# Minibinder variants against a bacterial DUF72 domain-containing protein

A tyrosine on a helix of the target, a bacterial DUF72 domain-containing protein, met both the first and second helices of a 65-residue minibinder. Around it lay other aromatic rings and several charged side chains. All structures and effects on binding were computed predictions, not measurements.

Target sequence: MASPKPVESHIGCSGWYYWHWKKTFYPEELPTHRWFKHYTGVFKTVELNAPFYRWPKPATVKNWRRNASPDFRYAIKVNQTITHEKRMIGTKKLVREFYTIAETLGKKMGCFLFQFPPSYRYTPSRLKTLVTQLDSAFRNAIEFRHKSWWRKSVYRAFEKAGLIFCSVSGPRLPEELVKTSDILYIRFHGRPKWYRHDYSDAELSKWADKIRGSGAREVWIFFNNDRDGYAIKNALRMEKLLLRKRGRV

Starting binder sequence: MSEELKIRFEEMYYSLYGEAVMEGDKPGPAEEAKKEGRRLFPHLSPSEIEEMEKFLEKLTKEYLG

Predicted complex (target, then binder):
């Protein structure tokens, strides 16, 4: 079973640029061009969503590297052309091209997040496509939005291929920690409503207990419940829960 | 348009704007968001597209005003 070693945790938010975080997270006087530096002073990771909407140019990726502190790591949401438009069909070259982001980021590269739409239901063919196109040299987290993917044959295939099954807290999806790698990737979307849920200490403690009991060596956690500053509050609380439990003994 | 759809458009808009700010305030994130909105949500009715574009214009005015 897992070693008693502490889990290396990378905790942050999905996105960093929200006008509704003004006054609550970003000081009112702080100009927006200084917001990212402020964010990196509090969190050491972020899940970047802009790449999902717009394929980044090399200069853009160099900016990400330049703007991050030395110990900062990015999770990069893969472009929707790969996951939503083409749905991994004929995308081997596109995936390889997207992976070049990791070369530019170097030590600041964390994980790639492949997030699929709810209509992307499990089939054996789709599982084979994922396994054959994704390079295990990179940390590939895959988030499904259809419950059909929560099945043992998928978990076994992911373990064998070195793929990270993204665990989720969100409406209409199984609320369970799935471990297919020594690295966990977890997204908190809010439930019962997307984006607006303030996670309680009890809810976060249950997740922290599952993470510690999983035997994983490393965990990546992103809070996507950005409304009313809940993502920030919950991320900070989870950080303390994962560190505090260790320090109490 | 639905509350959920509005939130998705806000996420897209803020993501593109955050990247523009990080790149030194490149112009055009509102226009880029409209273009991407049409592409990402291809099943929107003509009235929903109009609502999306007006919503994104309103966000831009609030931010820049």
């Amino acid at each position: 079973m897992a070693s008693p070693k502490p889990v290396e945790s990378h905790i942050g938010c999905s996105g960093w640029y929200y006008w509704h975080w003004k006054k609550t997270f970003y000081p009112e006087e702080l100009p927006t061009h200084r917001w990212f530096k402020h964010y990196t002073g509090v969190f050491k990771t972020v899940e970047l969503n802009a790449p999902f909407y717009r394929w980044p140019k090399p200069a853009t990726v160099k900016n990400w590297r330049r703007n991050a502190s030395p110990d900062f790591r990015y999770a990069i949401k893969v472009n929707q052309t790969i996951t939503h438009e083409k749905r991994m069909i004929g995308t081997k070259k596109l995936v390889r091209e997207f992976y070049t982001i990791a070369e530019t980021l170097g030590k600041k590269m964390g994980c790639f997040l492949f997030q699929f739409p709810p209509s992307y239901r499990y089939t054996p063919s789709r599982l084979k496509t994922l396994v054959t196109q994704l390079d295990s040299a990179f940390r590939n987290a895959i988030e499904f939005r259809h419950k059909s993917w929560w099945r043992k044959s998928v978990y076994r295939a992911f373990e064998k291929a070195g793929l990270i099954f993204c665990s989720v807290s969100g409406p209409r999806l199984p609320e369970e920690l799935v471990k297919t790698s020594d690295i966990l990737y977890i997204r908190f979307h809010g439930r019962p409503k997307w984006y607006r849920h303030d996670y309680s200490d009890a809810e976060l403690s249950k997740w922290a207990d599952k993470i510690r009991g999983s035997g994983a060596r490393e965990v990546w956690i992103f809070f996507n419940n950005d409304r009313d500053g809940y993502a920030i509050k919950n991320a900070l609380r989870m950080e303390k829960l994962l560190l505090r439990k260790r320090g109490r003994v | 348009m639905s509350e959920e759809l509005k939130i998705r458009f806000e996420e897209m808009y803020y993501s593109l704007y955050g990247e523009a700010v990080m790149e030194g305030d490149k112009p055009g994130p509102a226009e880029e968001a409209k273009k991407e909105g049409r592409r990402l949500f291809p099943h929107l009715s003509p009235s929903e597209i109009e609502e999306m574009e007006k919503f994104l214009e309103k966000l831009t005015k609030e931010y820049l005003g």

Each variant was made from the parent, the best design up to that point, and compared with it. Edits always refer to binder residues.

## The first helix and the pocket at target Trp16

The combination of Tyr17 to Val, Glu19 to Asp and Met22 to Tyr was predicted to be strongly unfavorable for binding. Val17 still touched the target's own Tyr17. Asp19 kept the salt bridge to target Arg54 but lost contact with target Ala50 and Thr60. Tyr22 occupied methionine's pocket, formed by target Trp16, Phe36, Trp64 and Asn67, where a rigid ring may have fitted poorly.

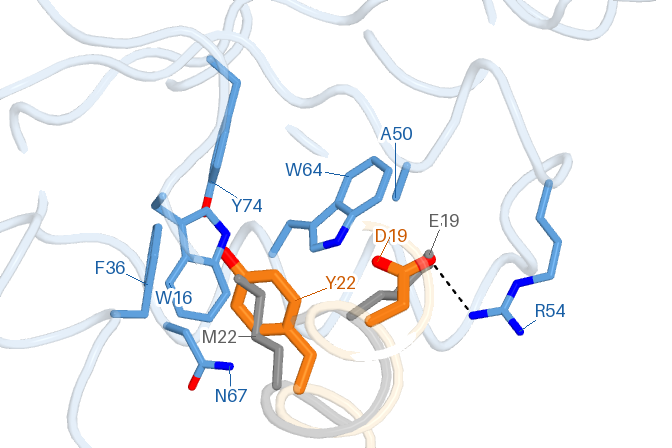
Met22 to Tyr and Glu19 to Asp near target Trp16, Phe36, Arg54 and Trp64, with old side chains gray, new ones orange and target residues blue. Dashes in these pictures mark polar contacts in a single prediction; the discussion ignores those that don't recur across predictions.

The binder bearing Tyr17 to Phe performed like the parent in the prediction and was not kept. Either ring lay against target Tyr17, suggesting that the binder's hydroxyl added little.

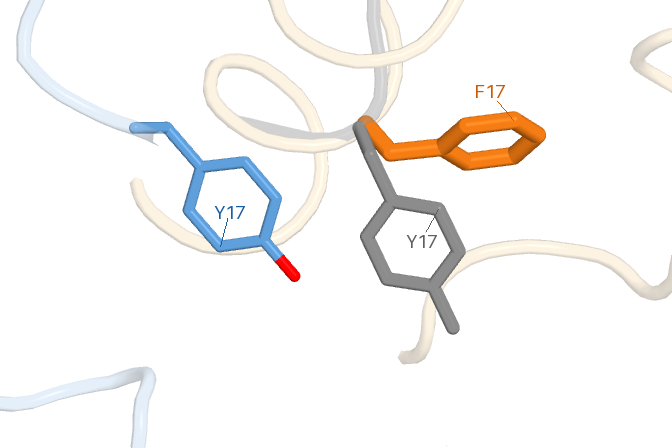
Binder Tyr17 to Phe beside target Tyr17.

Next came Leu16 to Ile with Leu59 to Tyr, and predicted affinity fell. Ile16 still rested on target Arg54, while position 59, on the third helix, lost a marginal contact with target Trp19. These small differences did not clearly explain the decline.

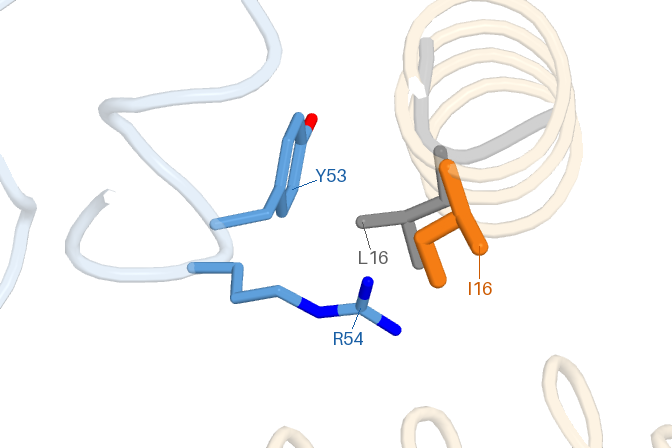
Leu16 to Ile beside target Tyr53 and Arg54.

In the variant with Ser15 to Tyr and Met22 to Trp, modelled recognition of the target was far poorer. The binder could no longer be placed reliably. Ser15 had sat against target Asn49, Ala50 and Tyr53, and Met22 in the pocket, so either larger replacement may have lacked room.

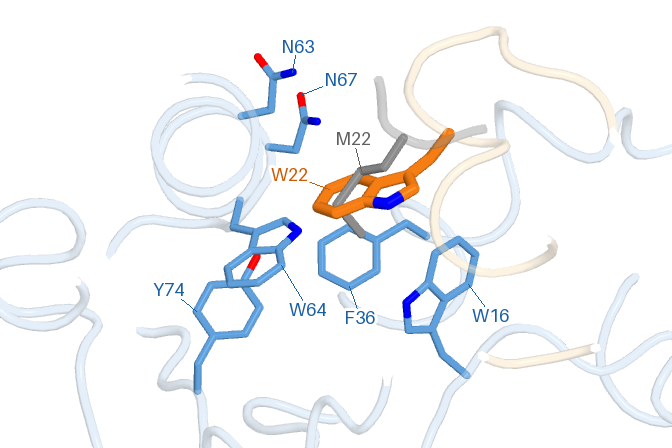
Met22 to Trp among target Trp16, Phe36, Trp64 and Asn67.

Together, Tyr13 to Phe, Leu16 to Arg and Leu59 to His made a poorer predicted binder. Phe13 kept the contact with target Trp19, and His59 had no lasting partner. Arg16 put a positive charge beside target Arg54, where leucine had packed, so repulsion plausibly contributed.

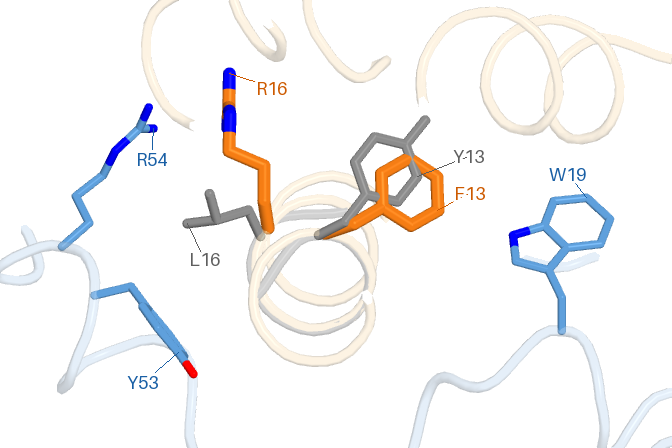
Leu16 to Arg and Tyr13 to Phe with target Trp19, Tyr53 and Arg54.

Checked in silico, Met22 to Glu with Glu32 to Asp looked like a large downgrade. Met22 had filled the pocket and Glu32 had lain against target Arg54, but the variant had no dependable bound arrangement. Burying a carboxylate among aromatic rings is generally costly and may have been the cause.

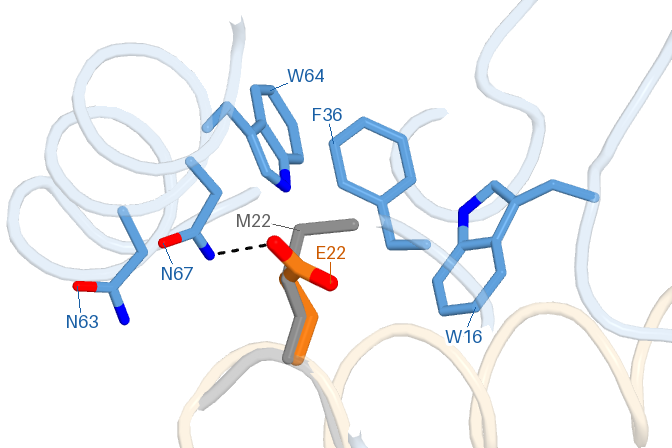
Met22 to Glu among target Trp16, Phe36 and Trp64.

## Along the first helix, from target Tyr195 to Thr60

Ile7 to Thr with Glu11 to Ser was neutral for predicted binding, and the starting design remained the parent. Thr7 still met target Tyr195. Ser11 only grazed target Tyr53, to which Glu11 had hydrogen-bonded, suggesting that the glutamate brought little net benefit.

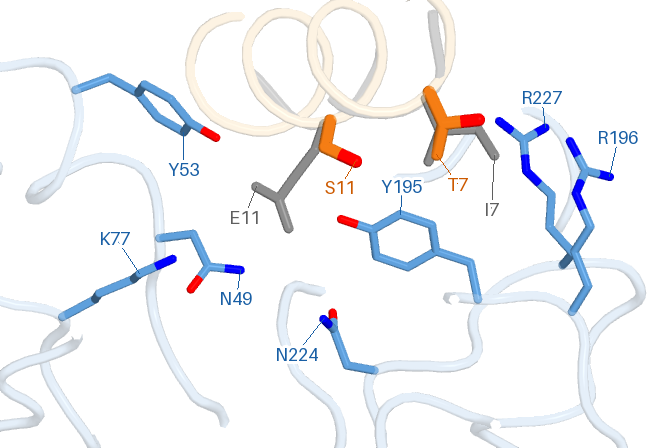
Glu11 to Ser and Ile7 to Thr near target Tyr53, Tyr195 and Asn224.

The binder bearing Glu11 to Lys, Tyr17 to Gln and Glu36 to Ile was predicted to outperform the parent by far, and it became the new parent. Lys11 traded the bond to target Tyr53 for a salt bridge with target Asp226, hydrogen bonds to target Tyr18 and Asn224, and packing against target Tyr195. On the second helix, Ile36 settled against target Tyr53, which glutamate had hardly reached, while Gln17 kept the contact with target Tyr17. A long, positive side chain meeting an acid seemed the likeliest contributor, although the edits were not separated.

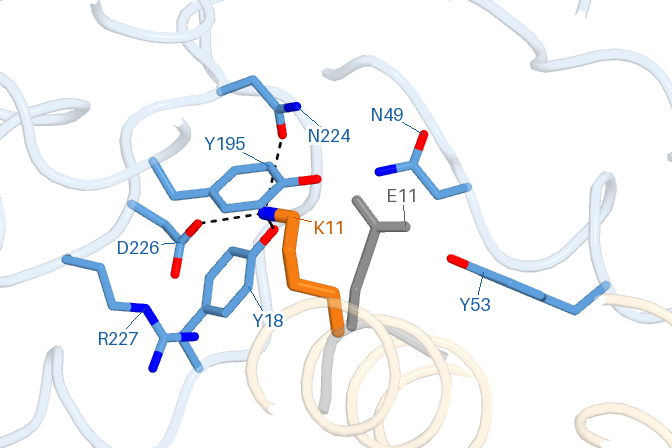
Glu11 to Lys among target Tyr18, Tyr195, Asn224 and Asp226.

With Glu23 to Trp, Arg39 to Lys and Leu59 to Phe, predicted affinity was lower than the new parent's. Trp23 lay against target Thr60, Asn63 and Trp64 but gave up the hydrogen bond to Thr60. Lys39 preserved the salt bridge with target Glu85, and Phe59 made no consistent contact. The added packing may not have repaid the lost polar bond.

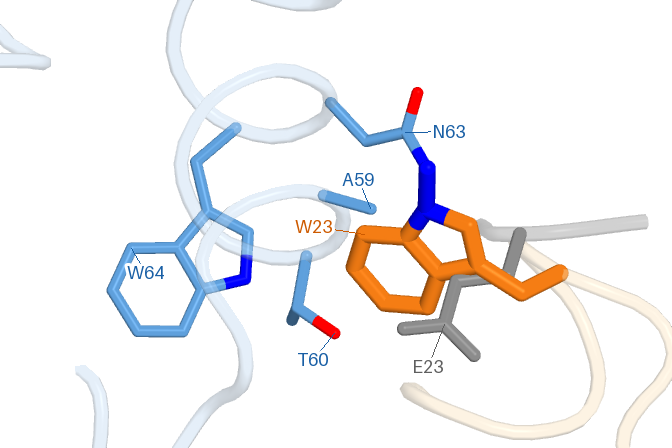
Glu23 to Trp beside target Thr60, Asn63 and Trp64.

In the variant with Arg8 to Tyr, Met12 to Glu and Val21 to Ile, computed recognition was much poorer than in the parent. Position 8 lost target Tyr195, and Glu12 set a charge against target Tyr53 in place of a nonpolar chain. Ile21 kept target Tyr17 and His33 but lost Thr32. The binder's Met22 also lost target Trp64 and Asn67, hinting that the helix had shifted.

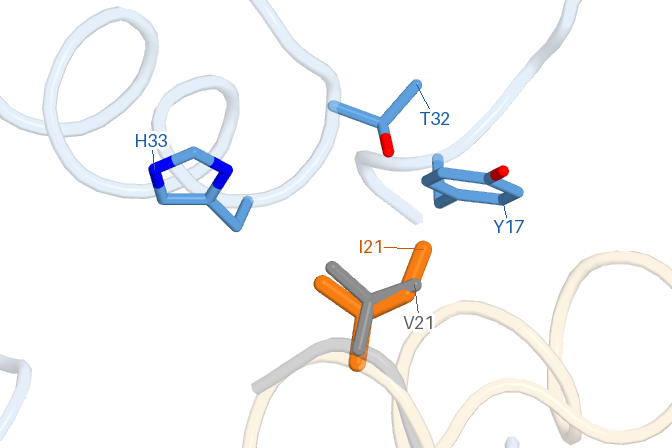
Val21 to Ile beside target Tyr17, Thr32 and His33.

## The surfaces at target Tyr53 and Asp226

Leu40 to Ala made a better predicted binder and was carried forward. Leucine, on the second helix, had touched target Phe52, Tyr53 and Gln80, whereas alanine touched only Tyr53. Since the design improved while this position lost contacts, the small side chain may have relieved crowding.

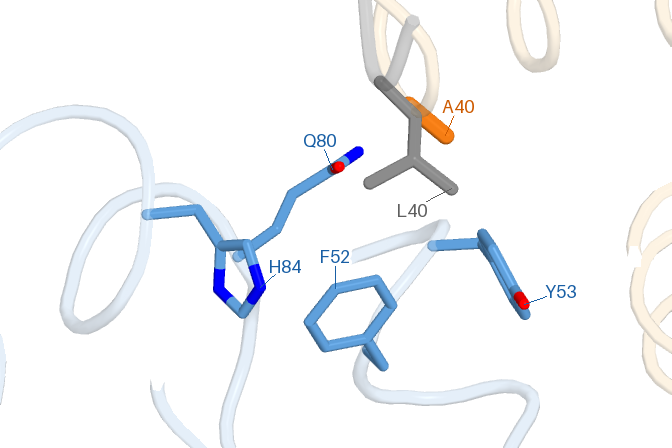
Leu40 to Ala beside target Phe52, Tyr53 and Gln80.

In silico, Lys11 to Arg looked like a wash, so lysine stayed. Arginine kept the salt bridge to target Asp226 and the hydrogen bonds to target Tyr18 and Asn224, and it added packing on that tyrosine. Either long cation apparently suited the site.

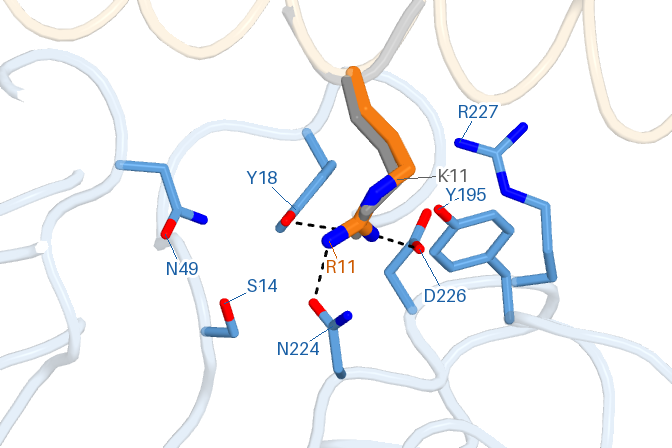
Lys11 to Arg among target Tyr18, Asn224 and Asp226.

Ala40 to Tyr was unfavorable for predicted binding. The ring regained target Phe52 and Gln80, but on the first helix Glu4 lost a hydrogen bond to target Trp194, Val21 lost target Thr32, and Met22 lost a backbone hydrogen bond to target Asn63. Bulk at position 40 seemed to disturb the seating of distant residues.

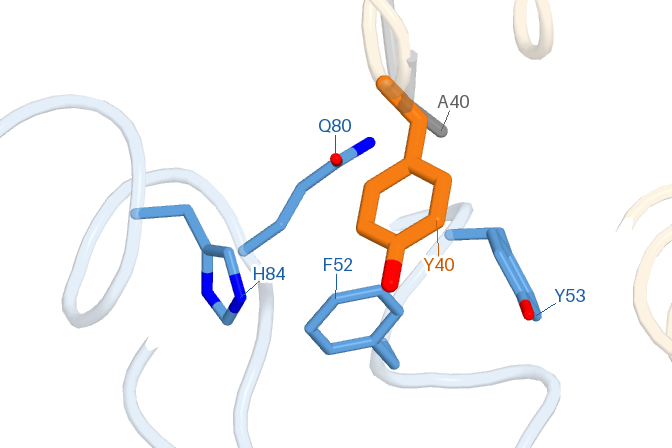
Ala40 to Tyr beside target Phe52, Tyr53, Gln80 and His84.

## The pocket and its rim at target Thr60 and Asn63

The binder bearing Met22 to Gln, Arg39 to Lys and Ala40 to Leu was predicted to underperform the parent. Gln22 still touched target Trp16 and Phe36 but no longer Trp64 or Asn67. Lys39 held the salt bridge to target Glu85 without arginine's contacts to target Gln80 and Thr81. Leucine at position 40 had already ranked below alanine, so the share of the other edits was uncertain.

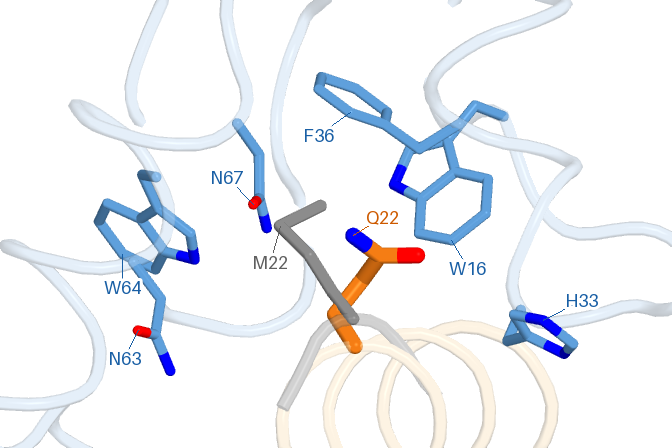
Met22 to Gln among target Trp16, Phe36, Trp64 and Asn67.

Next came Glu23 to Asp with Gly28 to Val. Predicted affinity rose, and both edits entered the parent. Asp23 kept the hydrogen bond to target Thr60, packed against it and also bonded to target Asn63. Val28, in a loop, only brushed target Arg54, while the binder's Tyr63 gained a hydrogen bond to target Tyr17. The shorter acid may have matched the rim better, though the loop edit could also have helped.

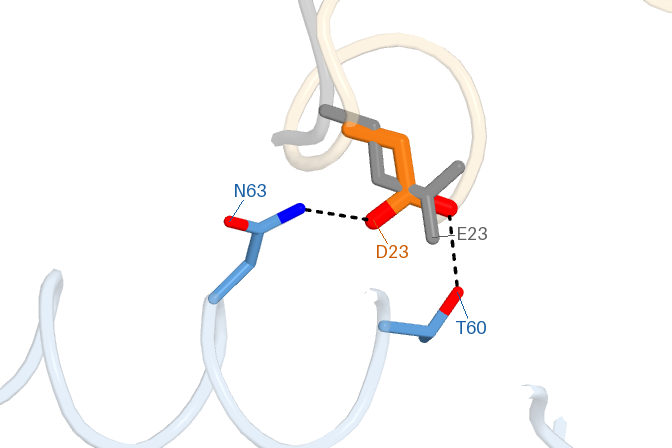
Glu23 to Asp beside target Thr60 and Asn63.

In the variant with Glu19 to Ala, Met22 to Leu and Asp23 to Asn, modelled recognition was about equal to that of the parent, which was retained. Leu22 reached the same pocket residues as methionine, and Asn23 reproduced the bonds to target Thr60 and Asn63 without a charge. Ala19 lost the salt bridge to target Arg54, suggesting that it was dispensable in this setting.

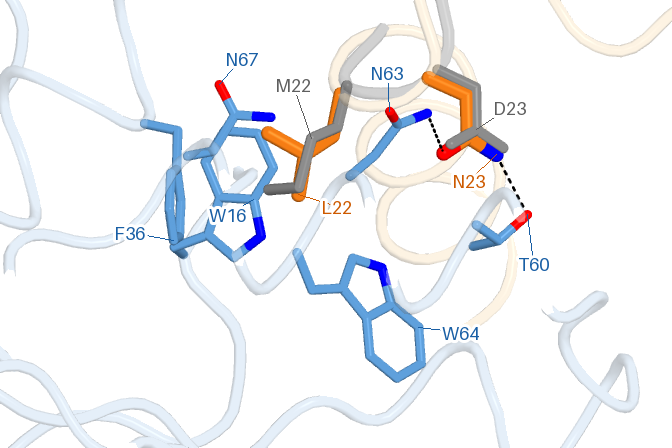
Met22 to Leu and Asp23 to Asn with target Trp16, Phe36, Thr60, Asn63 and Trp64.

## Around target Tyr18 and Trp19

Lys11 to Arg, made in the updated parent, gave an equivalent predicted binder and was not kept. Arginine again engaged target Tyr18, Tyr195, Asn224 and Asp226, supporting the idea that charge and reach mattered more than the shape of the tip.

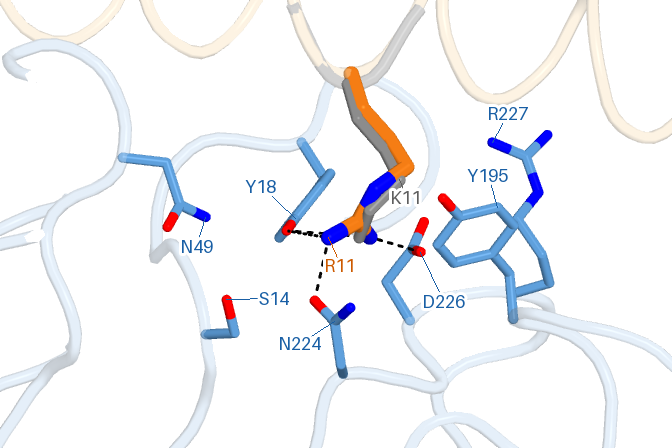
Lys11 to Arg with target Tyr18, Tyr195, Asn224 and Asp226.

Checked in silico, Tyr14 to Leu, Ser15 to Asp and Tyr63 to Phe together looked like a wash, leaving the parent unchanged. Leu14 kept target Tyr17 and Trp19 and added Tyr18. Asp15 stayed on target Ala50 and exchanged Tyr53 for Asn49. Phe63 kept target Trp19 but lost its hydrogen bond and packing with target Tyr17. Each edit may have been tolerated, or gains and losses may have cancelled.

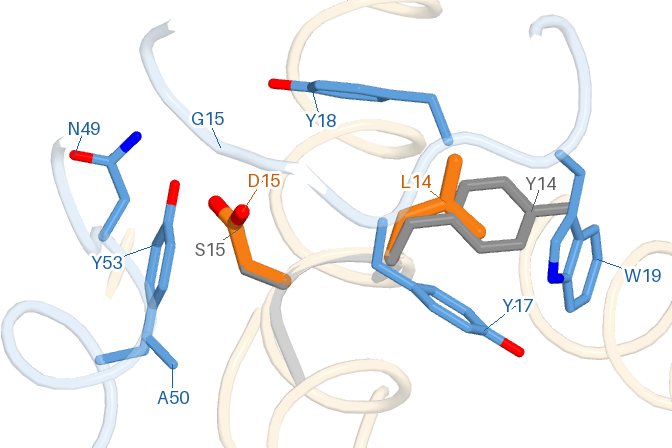
Ser15 to Asp and Tyr14 to Leu near target Tyr17, Tyr18, Trp19, Asn49 and Ala50.

## The whole interface

The best design carried Glu11 to Lys, Tyr17 to Gln, Glu23 to Asp, Gly28 to Val, Glu36 to Ile and Leu40 to Ala. It ranked far above the start, with a confidently predicted interface.

Final binder sequence: MSEELKIRFEKMYYSLQGEAVMDGDKPVPAEEAKKIGRRAFPHLSPSEIEEMEKFLEKLTKEYLG

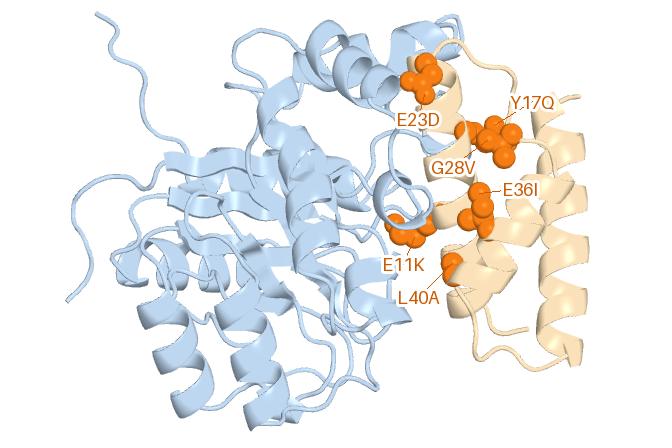
The final complex, with the target pale blue, the binder pale orange and side chains that differ from the start as orange spheres.

The predictions favored an interface carried mainly by the first helix. The preferred designs had Lys or Arg at position 11 to meet target Asp226, Tyr18 and Asn224, a flexible nonpolar Met or Leu at 22 in the aromatic pocket, and a short hydrogen-bonding Asp or Asn at 23 by target Thr60 and Asn63. They surrounded target Tyr53 with nonpolar Met12, Ile36 and a small Ala40, and paired Arg39 with target Glu85. Binder positions 7, 14, 17 and 19 appeared more permissive.

Single edits argued directly against bulk at position 40. With less certainty, because the edits came in combinations, the predictions also disfavored aromatic or polar side chains at 22, large rings at 15 or 23, an acid at 12, and a positive charge at 16 beside target Arg54.